# A nanobody against bacterial redox-active disulfide protein 2

The binder covers one face of a helix in bacterial redox-active disulfide protein 2, along with the loop that follows it and the edge of a strand. Charged and polar side chains dominate this surface, with a few hydrophobic ones among them. All structures and binding outcomes here are computer predictions, not measurements.

Target sequence: MQIQVLGSGCPTCKKLFELTKQAVAELDLKTEVEYVTDVSKIIEMSVMSSPVLAIDGKPVLLGFLPDIEKIKSILSSGKKTEVKPSKCCCGGKC

Starting nanobody (VHH): DVQLQASGGGSVQAGGSLRLSCVASQNLSSSTLLGWYRQVPGSQRERVALIYRETIRYAGSVEGRFTISRDNAKNSIYLQMNNLKPEDSAVYYCRAQDEKDYWGQGTQVTVSS

In silico complex, binder last:
Amino acid sequence: MQIQVLGSGCPTCKKLFELTKQAVAELDLKTEVEYVTDVSKIIEMSVMSSPVLAIDGKPVLLGFLPDIEKIKSILSSGKKTEVKPSKCCCGGKC
Amino acid sequence: DVQLQASGGGSVQAGGSLRLSCVASQNLSSSTLLGWYRQVPGSQRERVALIYRETIRYAGSVEGRFTISRDNAKNSIYLQMNNLKPEDSAVYYCRAQDEKDYWGQGTQVTVSS
């Protein structure tokens, strides 16, 4: 399982990264969390919103900052959940 | 950029102890994830221990024998390794991750039976 947080470096994106690292550590997952700001990677995922939490290259949280329990739930299910964005935050109007 | 300098490795007989040290060139924030990893040639690097804020986790094979700690005043991370086994022989790497990922150069641990 590959876990990535994608964002432009805004405070919301950094907060998602911190919460994701905390969730991974608390669940004792063996996977590393990667913080991705490379625009080419964002384009490859065809996402228009940030911040993004992606699992195995597929976005599962887009455009909002969830609480840590939501993140833990997604990571614990073992299934990828496609969460449709309701708002865009990082670098956009929300 | 953060530079990490690992030390404390060496040769020891089974049942022995070693303490690995890793010194960072800059202050490590509370948002920095810290860990120790090991690699045997021909294998993937394995996480041995991590510390993130109040959370500490160990690989099952080392739990109860190894202890990760940090000393913020010295910008240092430690791995106390007790009751060493030949299976623990590897190159040990320290890691620090904030928005970037930093690795130490490695220190060899060899445990002979």

Numbering is sequential along each chain and follows no antibody scheme. On the target, the helix face spans Lys14 to Glu26, the loop spans Asp28 to Val33, and Tyr35 lies in the strand. Each candidate is made from the parent, the best design so far, and compared with it. All changes are to the binder.

## The CDRs along the target helix

The first candidate combines p.Ser31Trp, p.Arg95Trp and p.Glu99Ile. In CDR1, Ser31 hydrogen-bonds to target Glu18 and, through its backbone, to Lys21. In CDR3, Arg95 forms a salt bridge with target Glu32, while Glu99 pairs with target Lys14 and lies against Tyr35. Applied to this binder, the changes yield a much looser predicted complex, with no reliable pose. Replacing polar partners with hydrophobic bulk may be the cause, but no single change can be blamed.

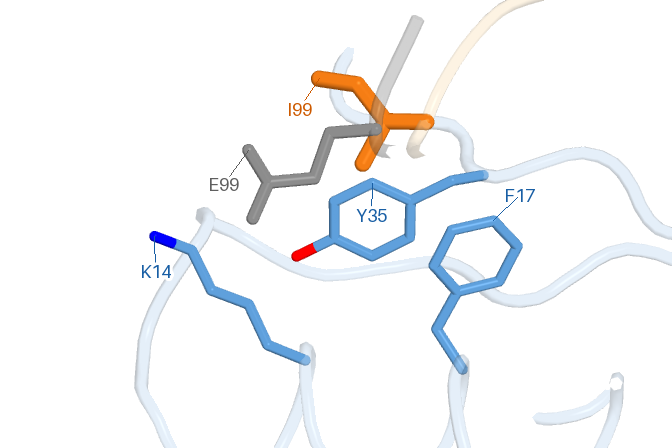
The p.Glu99Ile change, overlaid on the parent's pose near target Lys14, Phe17 and Tyr35, with the old side chain gray, the new one orange and target residues blue. Here and below, any dashes link polar atoms that lie close in one sampled model; a bond that most other predictions lack is treated as absent in the text.

The change p.Tyr52Gln replaces a CDR2 ring that rests on target Lys21 and Gln22. Predicted binding worsens sharply, and the placement of the binder becomes uncertain. Glutamine probably cannot supply the broad, flat surface that tyrosine offers these long side chains.

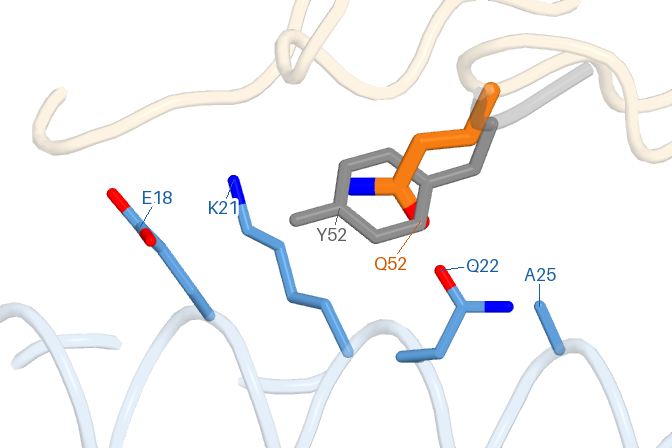
The p.Tyr52Gln change, overlaid on the parent's pose with target Glu18, Lys21, Gln22 and Ala25.

Next come p.Leu33Ala and p.Asp98Tyr. Leu33 in CDR1 leans on target Lys21, and Asp98 in CDR3 only grazes Phe17 and Lys21. If we introduce both, we see far looser predicted binding and no dependable pose. Alanine would cover less of the lysine's hydrocarbon stem, though the pair does not separate that effect from the tyrosine's.

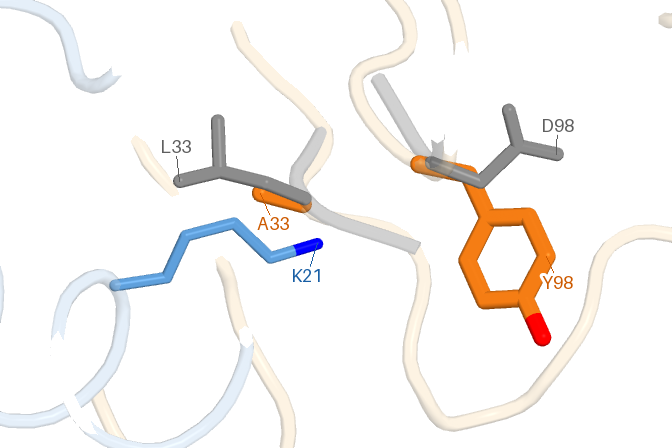
The p.Leu33Ala and p.Asp98Tyr changes, overlaid on the parent's pose beside target Lys21.

## The CDR2 edge and the approach to Lys21

The change p.Tyr58Ala removes a CDR2 ring that just brushes target Asp28. The predicted verdict is unfavorable, and the complex is no longer placed with confidence. So faint a contact does not explain the loss; the ring may support the binder's own structure.

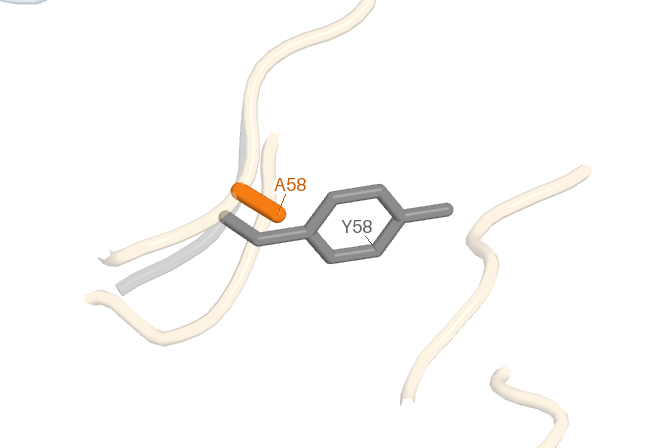
The p.Tyr58Ala change, with no target residue near enough to be drawn.

Another candidate pairs p.Leu33Thr, at the contact with target Lys21, with p.Glu99Met, at the contact with Lys14 and Tyr35. As a result, much predicted affinity is lost, and no clear pose emerges. Threonine has less reach than leucine and methionine cannot form a salt bridge, so either could contribute.

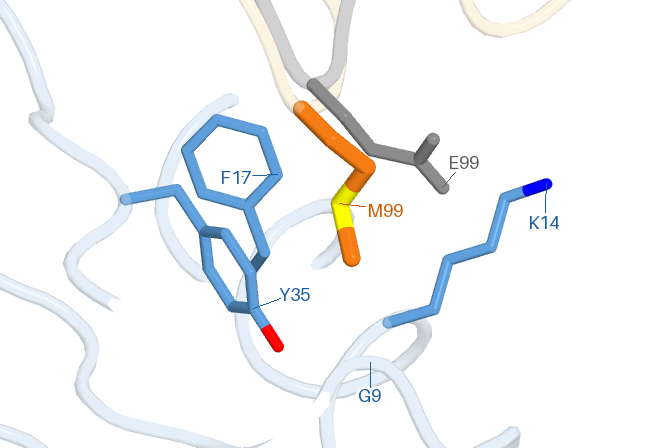
The p.Glu99Met change with target Gly9, Lys14, Phe17 and Tyr35.

The change p.Asp98Gly deletes the side chain that skims target Phe17 and Lys21. All told, this variant is predicted to bind far more weakly, without a settled pose. The direct contacts are too slight to account for this. The acid may help shape CDR3 or favor the approach to Lys21, and glycine also makes a loop more flexible.

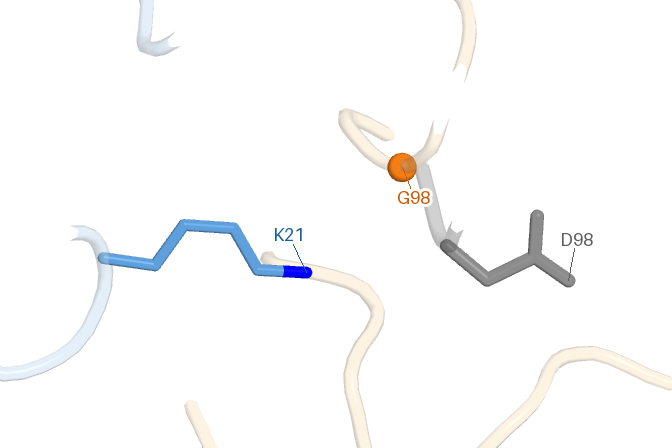
The p.Asp98Gly change beside target Lys21.

## Partners of Glu18 and Phe17

The change p.Arg53Tyr replaces the CDR2 arginine that forms a salt bridge with target Glu18. It yields a looser binder in the prediction, with an uncertain pose. Tyrosine can donate a hydrogen bond, but it lacks the positive charge that probably matters here.

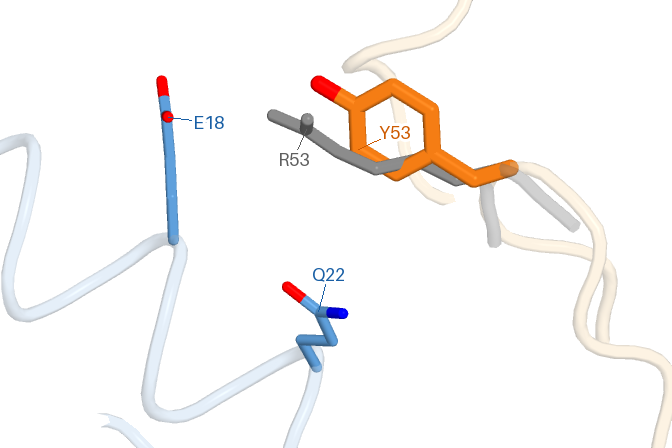
The p.Arg53Tyr change with target Glu18 and Gln22.

The pair p.Ser31Gln and p.Arg95Ala alters the residues that bond to target Glu18 and Lys21 and to Glu32, respectively. Modelled binding worsens greatly, leaving no trustworthy pose. Alanine cannot keep the salt bridge and glutamine may be too long for the serine's place, but their shares of the loss are unknown.

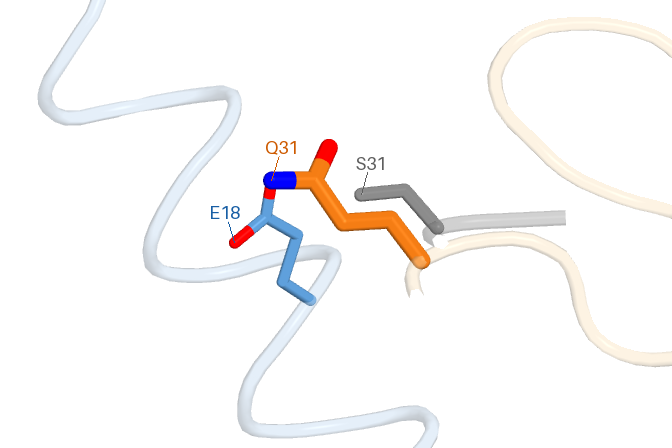
The p.Ser31Gln change beside target Glu18.

The change p.Asp98Tyr now appears alone, at the fringe of target Phe17 and Lys21. If we introduce it, we see much looser predicted binding and no firm placement. It is thus damaging without p.Leu33Ala, so that earlier pair says little about alanine. Since both glycine and tyrosine do poorly, the missing acid is a plausible common cause.

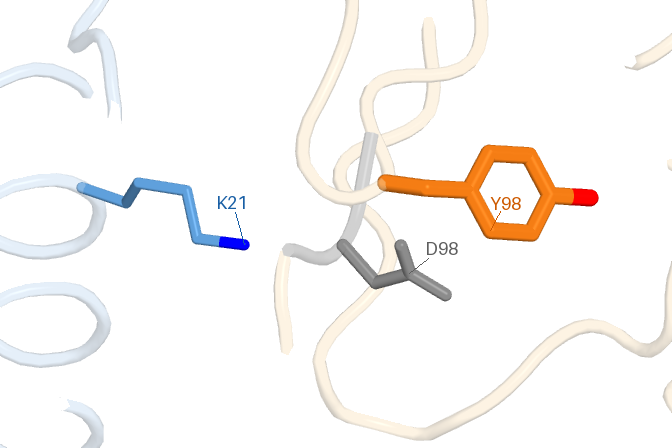
The p.Asp98Tyr change beside target Lys21.

The changes p.Gln97Phe and p.Asp98Leu affect neighbors in CDR3. Gln97 lies against target Phe17 and hydrogen-bonds to the backbone of Val33, while Asp98 makes only glancing contact. The predicted verdict is strongly unfavorable, with no reliable pose. Phenylalanine cannot make the side-chain hydrogen bond, although losing the acid at 98 might be enough by itself.

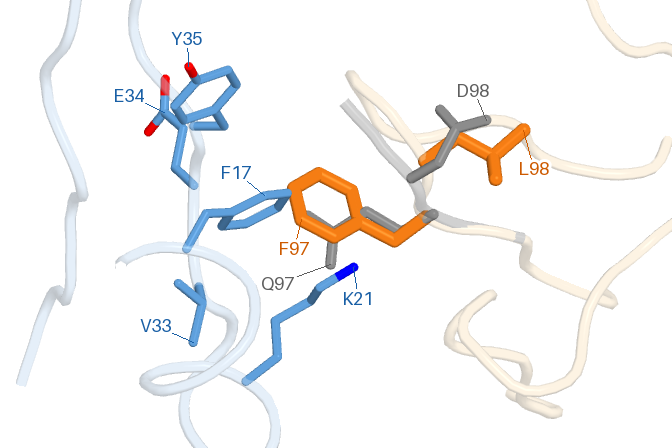
The p.Gln97Phe and p.Asp98Leu changes, overlaid on the parent's pose with target Phe17, Lys21, Val33, Glu34 and Tyr35.

The next candidate carries p.Leu33Asp, p.Arg53Asn and p.Asp98Met. The old residues respectively rest on target Lys21, pair with Glu18, and graze Phe17 and Lys21. Predicted affinity falls steeply, and the pose is unresolved. Hydrophobic packing and both original charges go at once, and a new acid near Lys21 apparently cannot compensate.

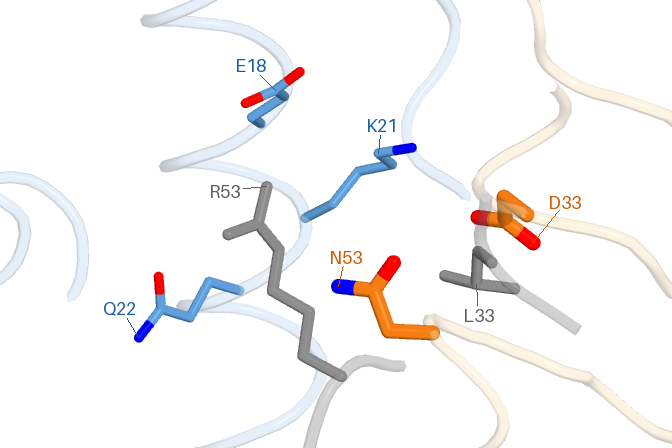
The p.Arg53Asn and p.Leu33Asp changes with target Glu18, Lys21 and Gln22.

## The helix from Lys14 to Gln22

The change p.Glu99Arg reverses the charge of the residue that pairs with target Lys14 and touches Tyr35. All told, the variant is expected to bind much more weakly, and it has no convincing pose. Repulsion between arginine and Lys14 is a likely reason, though this does not show that an acid is required.

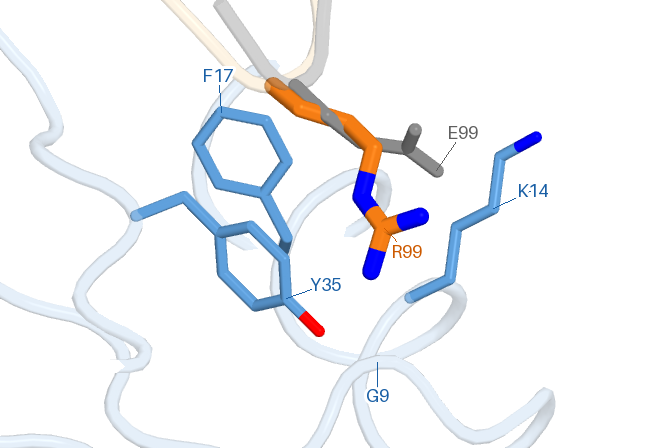
The p.Glu99Arg change with target Gly9, Lys14, Phe17 and Tyr35.

The change p.Tyr52Gly strips away the side chain lying on target Lys21 and Gln22. It yields a far looser predicted binder whose position is uncertain. Together with the glutamine result, this suggests that the ring's packing is important.

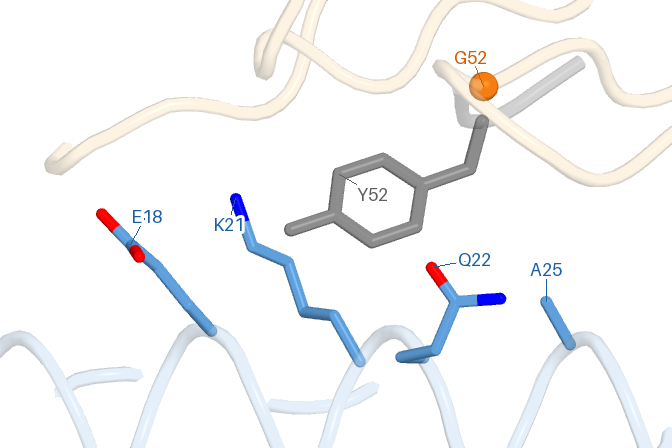
The p.Tyr52Gly change, overlaid on the parent's pose with target Glu18, Lys21, Gln22 and Ala25.

The change p.Arg53Leu puts a hydrophobic residue in place of the salt-bridge partner of target Glu18. Computed binding worsens greatly, with no dependable pose. Every replacement tried here removes the positive charge, and leucine cannot even offer the glutamate a hydrogen bond.

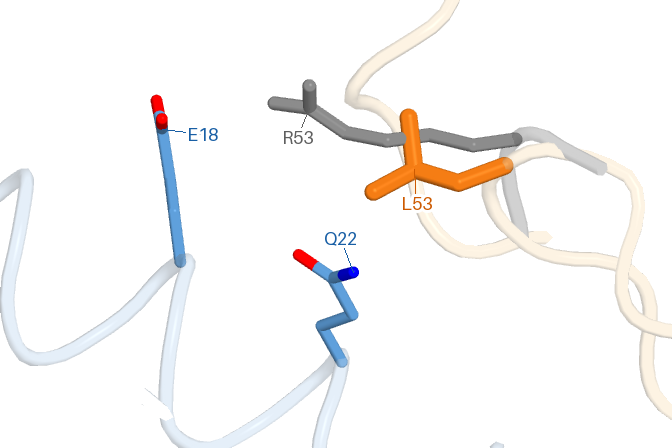
The p.Arg53Leu change with target Glu18 and Gln22.

The change p.Ser31Arg lengthens the CDR1 residue that hydrogen-bonds to target Glu18 and Lys21. If we introduce it, we see looser predicted binding and an unsettled pose. Although its charge complements Glu18, arginine may be too large here, as may the tryptophan and glutamine tried in combinations.

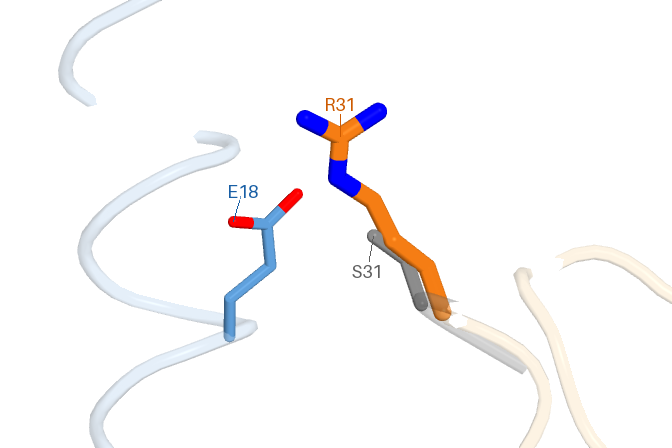
The p.Ser31Arg change beside target Glu18.

## Lys21 and the two ends of the helix

The changes p.Leu33Trp and p.Asp98Glu enlarge the residue resting on target Lys21 and the one skimming Phe17 and Lys21. The predicted verdict is favorable, and this candidate becomes the parent. Trp33 covers target Val24 as well as Lys21, while Glu98 keeps the negative charge and the same light contacts. Binder Arg47, in the framework, gives up its salt bridge with target Asp28 for one with Glu32 and gains a hydrogen bond to the Thr31 backbone. Binder Ser31 loses its backbone bond to Lys21. Wider hydrophobic coverage is a plausible source of the gain, but neither change is tested alone.

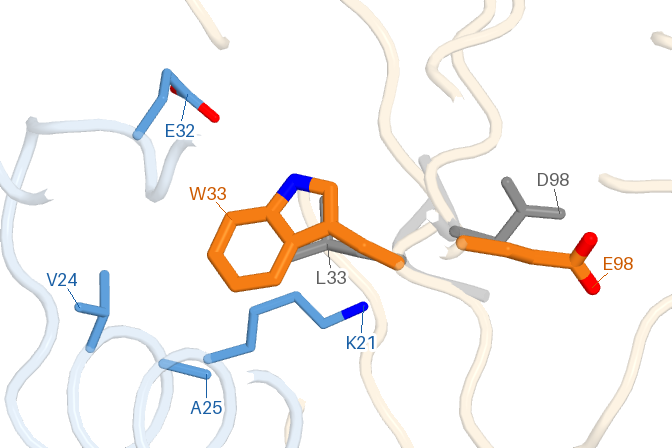
The p.Leu33Trp and p.Asp98Glu changes with target Lys21, Val24, Ala25 and Glu32.

On this parent come p.Ser30Ile, p.Ser31Asn and p.Thr55Ile. Ser30 has no steady target contact, Ser31 now only brushes target Glu18 and Lys21, and Thr55 in CDR2 sits on Ala25. As a result of the changes, predicted affinity is gained, and all three carry forward. Asn31 lies against Glu18 and restores the backbone bond to Lys21, and Ile55 reaches across Ala25 to Glu26. Ile30 still makes no steady contact. A compact amide at 31 and extra hydrocarbon at 55 may both fit the helix better, though the credit cannot be divided.

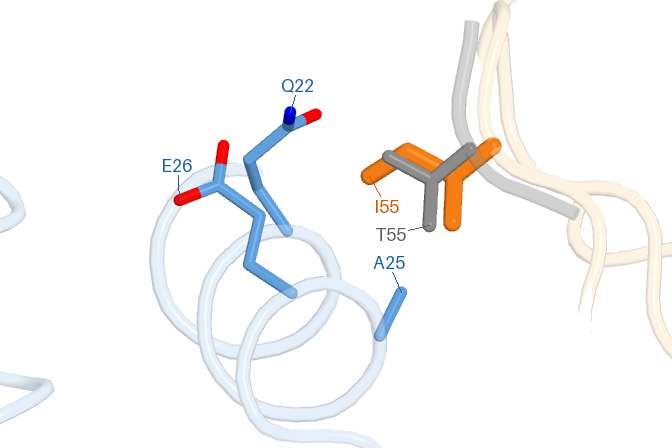
The p.Thr55Ile change with target Gln22, Ala25 and Glu26.

The change p.Glu99Tyr replaces the acid that pairs with target Lys14 and touches Tyr35. All told, the variant is predicted to bind more strongly, and it is kept. The ring nestles among target Lys14, Phe17, Glu18 and Tyr35, and Tyr99 hydrogen-bonds to Glu18. Binder Asn31 also gains a bond to Glu18. The backbones of binder Gln97 and Glu98 now bond to Lys21, while Gln97 releases the Val33 backbone.

Aromatic packing with a polar tip seems to outweigh the lost salt bridge. Isoleucine and methionine offer neither a ring nor a hydroxyl, but they were tried only alongside other changes and on the starting design.

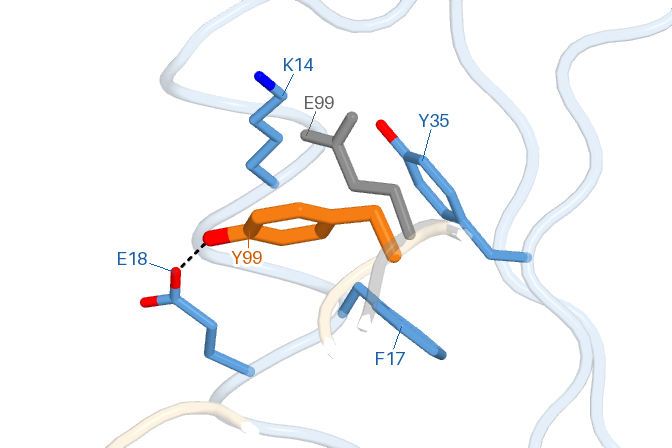
The p.Glu99Tyr change with target Lys14, Phe17, Glu18 and Tyr35.

## The assembled interface

The best design carries p.Ser30Ile, p.Ser31Asn, p.Leu33Trp, p.Thr55Ile, p.Asp98Glu and p.Glu99Tyr. It is predicted to bind far better than the starting design, and its interface is modelled with confidence.

Final sequence: DVQLQASGGGSVQAGGSLRLSCVASQNLSINTWLGWYRQVPGSQRERVALIYREIIRYAGSVEGRFTISRDNAKNSIYLQMNNLKPEDSAVYYCRAQEYKDYWGQGTQVTVSS

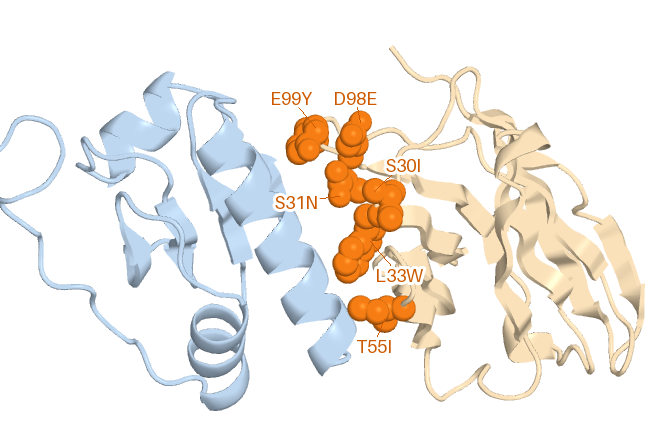
The whole final complex, with the target pale blue, the binder pale orange and the side chains that differ from the start shown as orange spheres.

## What the target wants from a binder

The predictions favor broad rings along the helix. Binder Tyr52 covers target Lys21 and Gln22, Trp33 covers Lys21 and Val24, and Tyr99 fills the patch around Lys14, Phe17 and Tyr35, with Gln97 also on Phe17. Aliphatic Leu50 and Ile55 suit target Ala25. The evidence is most direct for the rings at 52 and 99, since Trp33 and Ile55 arrive with other changes.

The favored design also gives the target's acids polar partners. Glu18 takes binder Arg53, Asn31 and Tyr99, even though Arg53 sits close to the like-charged target Lys15. Glu32 takes salt bridges from binder Arg47 and Arg95 and hydrogen bonds from Trp33 and Tyr37. Binder Arg47 and Arg57 also grip the target backbone where the helix turns into the loop.

The predictions disfavor losing the ring at 52 or the positive charge at 53, placing a long side chain at 31, and facing target Lys14 with arginine at 99. They also favor keeping binder Tyr58 and an acid at 98, so a residue that makes little contact with the target is not necessarily free to change.